The target is a YybH family protein from Phenylobacterium sp.

Target sequence: MQAEQTRAESEIRAALDDWAGARRAKNADRVLAHFADDEVQFVMAPPLQFSGANAWGKDALEAWFATFDGPIGFEMAQLRVVASEEVAFCHFLGRLSATAVNGGPFSVWNRVTLGLRKIDGRWLIAHPTSPCRSIWTAVSGLRSIWSPNAGPPPASPEVHPRPDVSARRTRPGHRGRERRPGR

Starting binder sequence: SLFERLMEALRENDGEFTEESKEMVREFRERMLEKSKDNPKFQRAIRRMSDASLVRFYSGQYGFSGYLDLD

This is the structural model for those sequences.
């Protein structure tokens, strides 16, 4: 029991490290290889979820990657894994940093939860979710300072995210950047 | 906006596309392509997406690219 749980956690951490590397490399096929064929993803607008062939595609990932100039930075902080032999979940604070085409550099922190299943000997992501994005993202020249090492943010309302997206209109009911890693 | 009208049309039809909402998606795609003439990788991906994938892609973005500011 304990040795099997430790082995599963080690395998999951290795899979997530490769997944993170695939995102940094803008490698859509390598990112998608970490997802179960029947994965389910939530979205902000109706129909509120997509699954399987309708969830993600290489084209959507490539379009997303093409909105960034240069490399993508991605960190997973405070990763905690709870696993059995065939089913697991994990959660972490993910940091995405990049330079947006026509938008400049940005960095945002997100809450991430992943549901995983072991399928044919491989740990695959079956359900990624990120409930909302932080509005306290550090921006160049500003004193927005939340990070996982700084403790809880001040008690102010979580409102619509606004990292370095300077020209974007705020969309009703849409959280901007409410995207899973790899979407 | 066009996005708000599209979301309303999808809501009224249980997430199914009608001829009207398919036309809205065509307009979205055309606007994205026009704004992204300097980015052939983005254009290729946009052209290849199904209507459902394009709507999901657009609804999941929060304006980190001017290509998605269609007003």
């Amino acid at each position: 029991m304990q040795a099997e749980q430790t082995r599963a956690e080690s395998e999951i951490r290795a899979a997530l490290d490769d997944w993170a590397g695939a995102r940094r490399a803008k490698n859509a096929d390598r990112v998608l290889a970490h997802f179960a064929d029947d994965e389910v993803q939530f979205v902000m607008a109706p129909p509120l979820q997509f699954s399987g062939a309708n969830a993600w595609g290489k084209d959507a990932l490539e379009a997303w990657f093409a909105t960034f100039d240069g490399p993508i930075g991605f960190e997973m902080a405070q990763l905690r894994v709870v696993a059995s032999e065939e089913v697991a979940f994990c959660h972490f604070l993910g940091r995405l940093s990049a330079t947006a085409v026509n938008g400049g550099p940005f960095s945002v922190w997100n809450r991430v939860t992943l549901g995983l299943r072991k399928i044919d000997g491989r740990w695959l992501i079956a359900h990624p979710t990120s409930p909302c994005r932080s509005i306290w993202t550090a921006v160049s020249g500003l004193r927005s300072i939340w990070s996982p090492n700084a403790g809880p943010p001040p008690a102010s309302p979580e409102v619509h995210p606004r990292p370095d997206v300077s020209a974007r209109r705020t969309r009703p009911g849409h959280r901007g950047r409410e995207r899973r890693p790899g979407r | 906006s066009l996005f708000e009208r599209l979301m309303e049309a999808l809501r009224e039809n249980d997430g199914e596309f009608t001829e009207e909402s398919k036309e809205m998606v065509r307009e979205f795609r055309e606007r994205m392509l026009e704004k992204s003439k300097d980015n052939p990788k983005f254009q290729r991906a946009i052209r290849r997406m199904s209507d459902a994938s394009l709507v999901r892609f657009y609804s999941g973005q929060y304006g980190f690219s001017g290509y998605l500011d269609l007003d």

Every structure and every change in binding described here is a computer model's prediction, and none is measured.

Q: The first round changes binder residue L to I at position 68, a loop site with no lasting hold on the target. What happens?

A: The edit is predicted to be neutral. The binder settles differently, but I68 finds no partner either, so the side chain's shape probably matters little. The starting design remains the parent sequence, the best so far, on which each round builds.

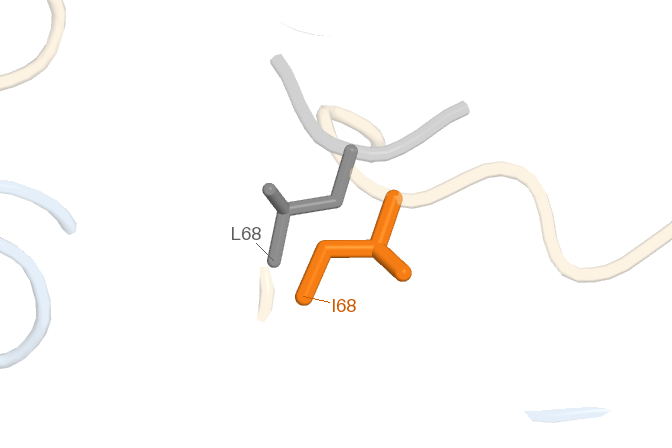
L to I at position 68, with no target residue near enough to draw; close-ups show old side chains gray, new ones orange and target residues blue. The close-ups each come from a single predicted structure, whose polar contacts are dashed; a bond that most other predictions lack is treated as absent in the text.

Q: Next come G to E at position 60 and Q to H at position 61, in helix 4, and G to K at loop position 66. G60 grazes target E178 and R179, Q61 grazes target W64, and G66 has no regular partner. How do they fare?

A: The variant is expected to be a stronger binder and becomes the parent sequence. E60 lies against target V43, H61 against W64 and K66 against N102. As the binder moves, its R48 loses a salt bridge to target D59, and its Y67 loosens from target V101. The added contact plausibly outweighs these losses, though no single edit can take the credit.

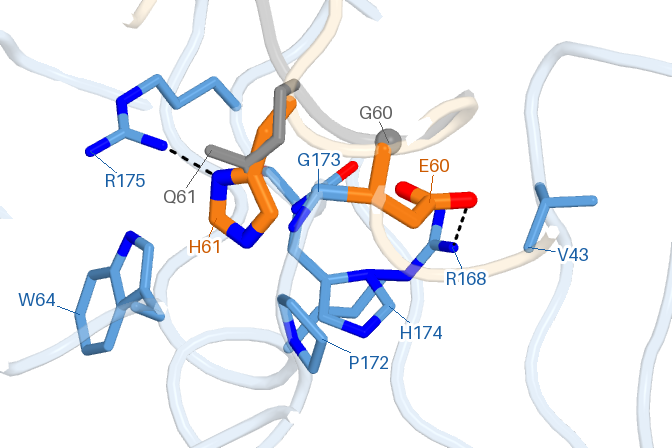
G to E at position 60 and Q to H at position 61, with target V43 and W64.

Q: Binder H61 rests against target W64. What does H to F at position 61 do?

A: It scores level with the parent sequence and is not kept. F61 reaches target W56 as well as W64, and the repositioned binder brings A52 against target F50. Either ring seems adequate beside these tryptophans.

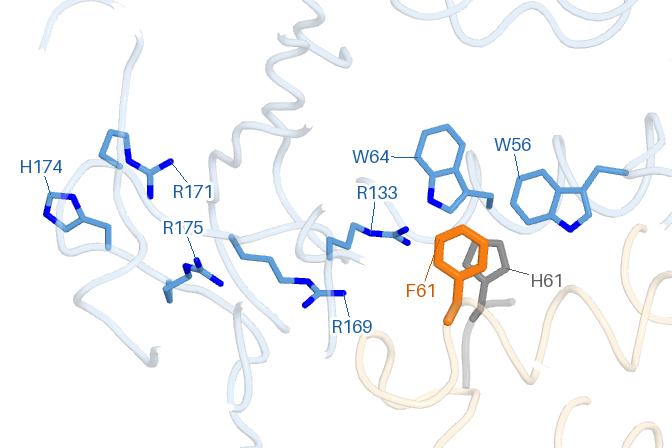
H to F at position 61, with target W56 and W64.

Q: This round combines F to Y at position 3 and E to F at position 4, in helix 1, with K to N at position 66. F3 brushes target A45 and R180, E4 has no steady partner, and K66 leans on target N102. What is the result?

A: The set is predicted to be neutral and is dropped. In an adjusted pose, Y3 skims target A45, F4 engages nothing consistently, and N66 only skims N102. These sites appear peripheral.

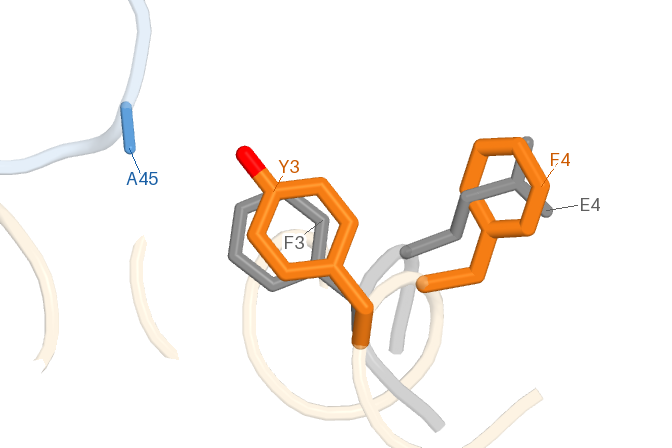
F to Y at position 3 and E to F at position 4, with target A45.

Q: Binder F42, in helix 3, sits against A63 and T67 of a target helix. How does F to I at position 42 compare?

A: It scores far below the parent sequence and is rejected. The model can no longer place the binder reliably. A broad, flat ring probably covers these small target side chains in a way that shorter, branched isoleucine cannot.

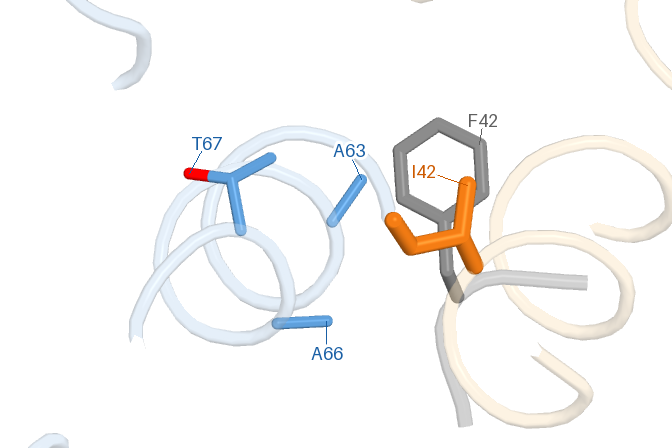
F to I at position 42, with target A63, A66 and T67.

Q: Binder E60 touches target V43. What follows from reversing its charge, with E to K at position 60?

A: The two are about equal by the score, so E60 stays. K60 hydrogen bonds to target Q41 and lies along W56. With the binder reseated, M7 meets target A45 and H61 hydrogen bonds to target W64. A long side chain may matter more here than the sign of its charge.

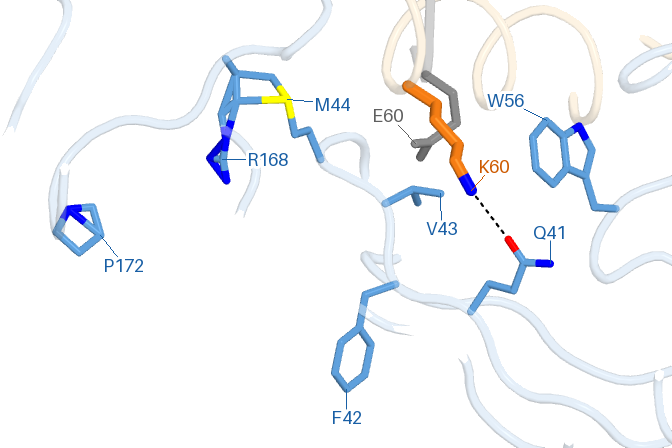
E to K at position 60, with target Q41, V43 and W56.

Q: The edits are N to P at position 39, M to N at position 49, both in loops, and R to F at position 56, in helix 4. N39 hydrogen bonds to the backbone of target A66, and M49 covers target D59 and A60. R56 touches target F50 and A55, hydrogen bonding to Q41 and the A55 backbone. What is the effect?

A: The trio is predicted to be strongly deleterious and is discarded. No trustworthy binding arrangement emerges. Proline cannot donate a hydrogen bond, asparagine offers less nonpolar surface than methionine, and phenylalanine is bulky and rigid. Any of these could be responsible.

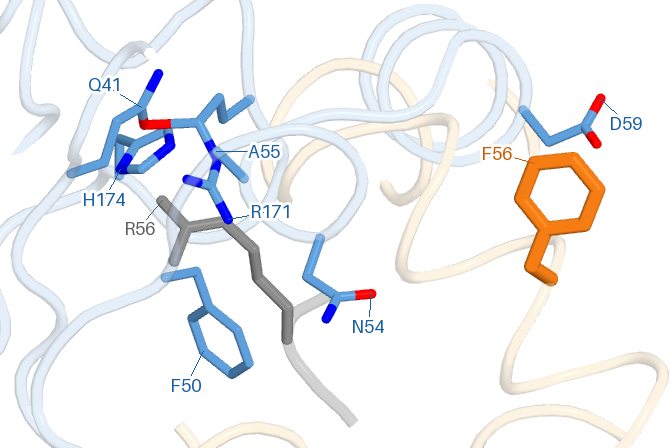
R to F at position 56, overlaid on the parent sequence's pose, with target Q41, F50 and A55.

Q: Consider F to H at position 3, with Y to I at position 62 and Y to W at position 67 in the last loop. The old residues lightly touch the target: F3 at A45 and R180, Y62 at R179 and R180, and Y67 at T67, V101 and N102. How does this variant do?

A: It is expected to be a much weaker binder and is set aside. The binder moves, none of the new residues keeps a dependable contact, and K66 leaves target N102. The original rings may help shape the binder, but such light contacts do not explain so large a drop.

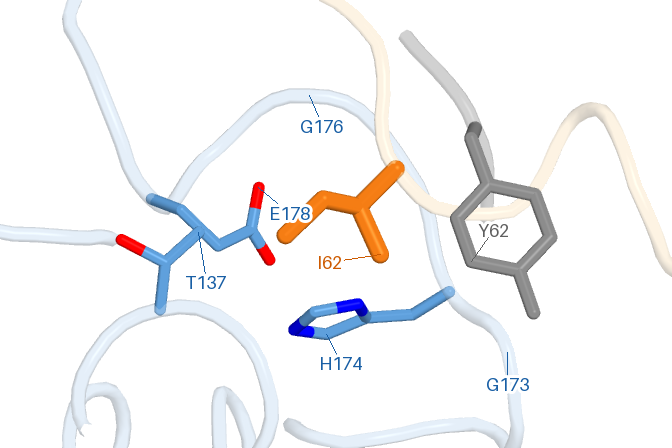
Y to I at position 62, with target T137, H174 and E178.

Q: Now come E to S at position 4, N to R at position 39 and F to Y at position 42. E4 lacks a regular partner, N39 bonds to the backbone of target A66, and F42 covers target A63 and T67. Where does this land?

A: It is far inferior by the score, and the parent sequence stands. The binder's placement becomes uncertain. Arginine may be too long for the backbone bond, or tyrosine's hydroxyl may fit poorly against the helix; the effects cannot be separated.

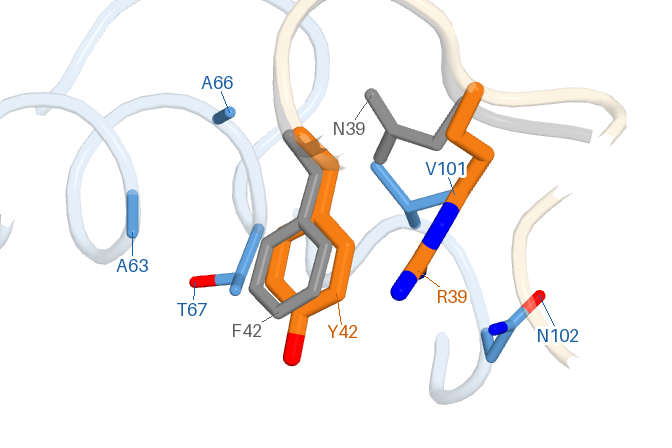
F to Y at position 42 and N to R at position 39, with target A63, A66 and T67.

Q: Binder R56 touches target F50 and A55 and hydrogen bonds to Q41 and the A55 backbone. What does R to A at position 56 do?

A: The edit is predicted to be beneficial and joins the parent sequence. A56 nestles against target V43, F50 and W56. In the new pose, binder R48 regains its salt bridge to target D59, A52 meets target F50, and M7 trades target P46 for A45. A small side chain likely lets helix 4 sit snugly on this hydrophobic patch, outweighing the lost hydrogen bonds.

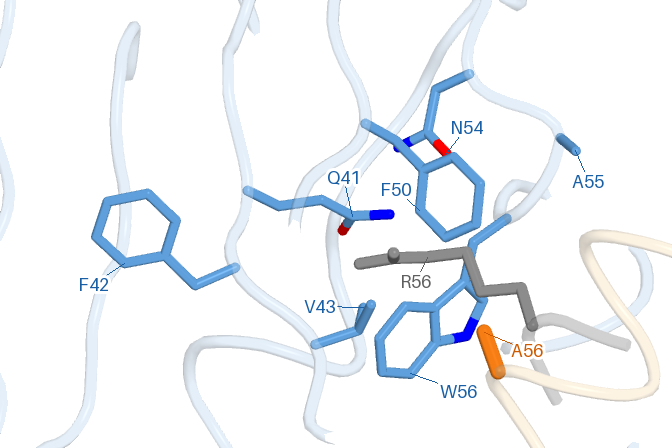
R to A at position 56, with target V43, F50 and W56.

Q: This round makes N to W at position 39 and, in helix 3, I to W at position 46 and R to L at position 48. N39 bonds to the backbone of target A66, I46 grazes target A63, and R48 forms a salt bridge with target D59. What is the outcome?

A: The variant scores far below the parent sequence and goes no further. The model finds no convincing complex. Leucine cannot form the salt bridge, and the tryptophans may crowd the target helix. Every variant replacing N39 fares badly, but each also carries other edits.

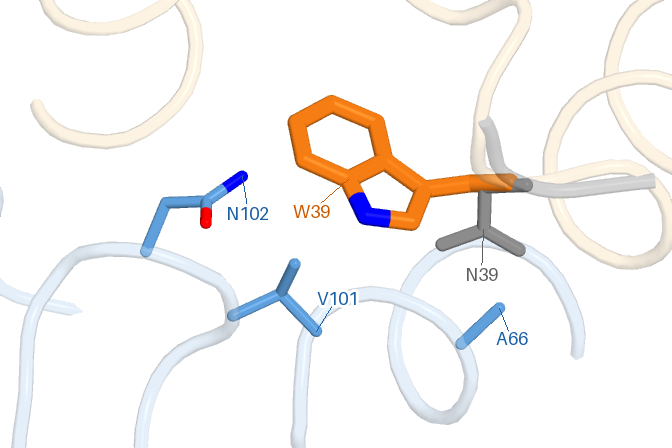
N to W at position 39, overlaid on the parent sequence's pose, with target A66, V101 and N102.

Q: Binder F64, in the last loop, contacts target R133, R162 and P163. What about F to H at position 64?

A: The edit is predicted to be neutral and is not adopted. The binder repositions, and H64 lies against target W136 instead. One ring contact apparently substitutes for the others.

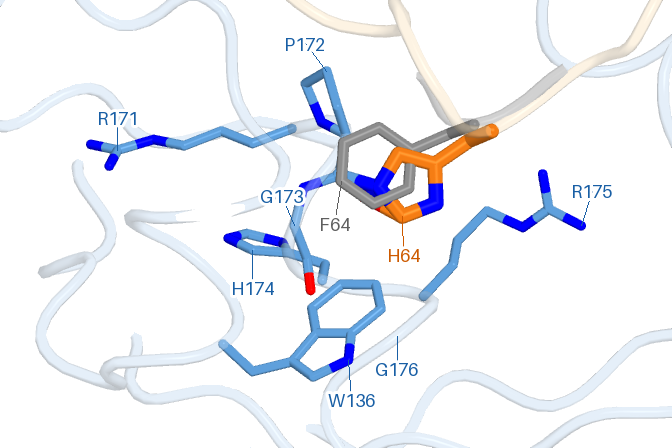
F to H at position 64, with target W136, P172 and H174.

Q: Binder S53, in helix 4, hydrogen bonds to the backbone of target A55. How does S to E at position 53 fare?

A: It is expected to be a weaker binder, so S53 stays. The pose changes, the hydrogen bond disappears, and E53 sits near the similarly negative target D59. The lost bond and the repulsion probably both contribute.

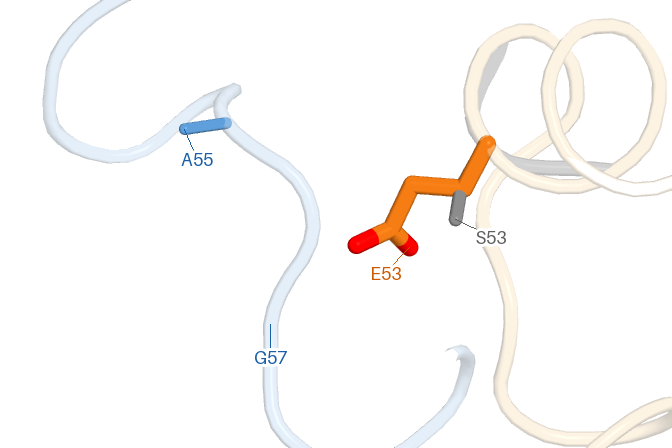
S to E at position 53, with target A55 and G57.

Q: Binder D38, in a loop, brushes target V101 and N102. What comes of D to I at position 38?

A: The variant is inferior by the score and is dropped. The binder shifts, and I38 holds no steady contact. The contacts explain little, though aspartate may suit the loop that presents N39.

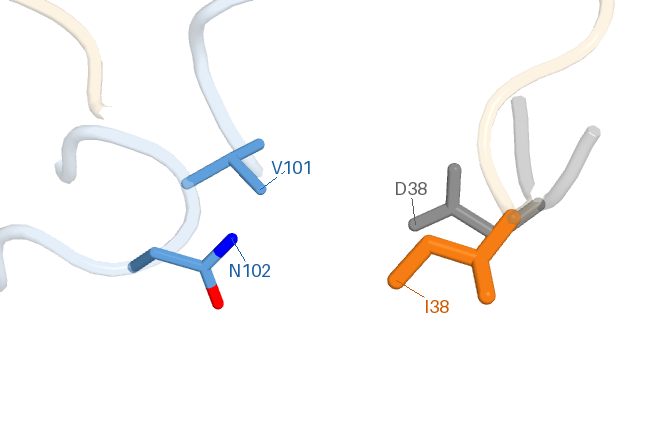
D to I at position 38, with target V101 and N102.

Q: Binder R44, in helix 3, has no consistent target partner. What does R to K at position 44 do?

A: It scores level with the parent sequence and is not retained. Despite some movement of the binder, K44 also stays unengaged, as might be expected of a swap that preserves charge outside the contact surface.

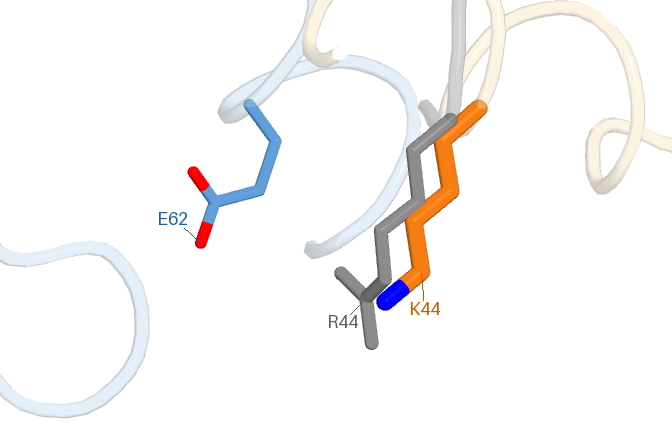
R to K at position 44, with target E62.

The best design carries R to A at position 56, G to E at position 60, Q to H at position 61 and G to K at position 66. It scores far above the start, and its interface is predicted with confidence.

Final binder sequence: SLFERLMEALRENDGEFTEESKEMVREFRERMLEKSKDNPKFQRAIRRMSDASLVAFYSEHYGFSKYLDLD

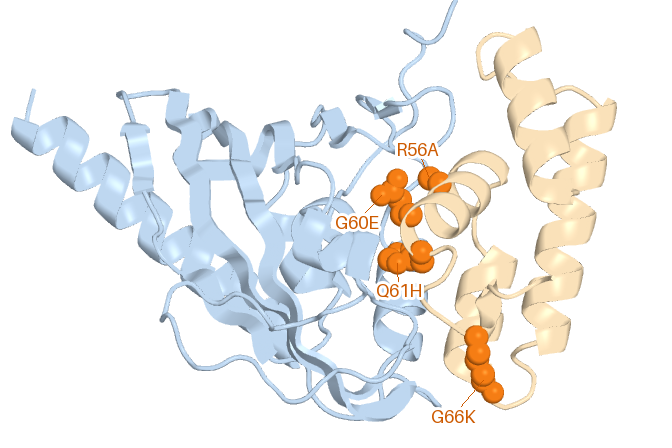
The final complex, with the target pale blue, the binder pale orange and side chains that differ from the start as orange spheres.

Against the target helix running from D59 to T67, the predictions favor phenylalanine at binder position 42, supported by the nonpolar A45, M49 and F57. They also favor keeping N39 bonded to the backbone of target A66 and R48 paired with target D59, although neither is tested alone.

On the patch formed by target V43, F50 and W56, they favor a small residue at binder position 56, with S53 bonding to the backbone of target A55. Position 60 accepts a long side chain of either charge, and positions 61 and 64 accept histidine or phenylalanine.

The predictions argue against isoleucine at position 42 or 38, a negative charge at position 53 near target D59, and replacing F3, Y62 and Y67 together.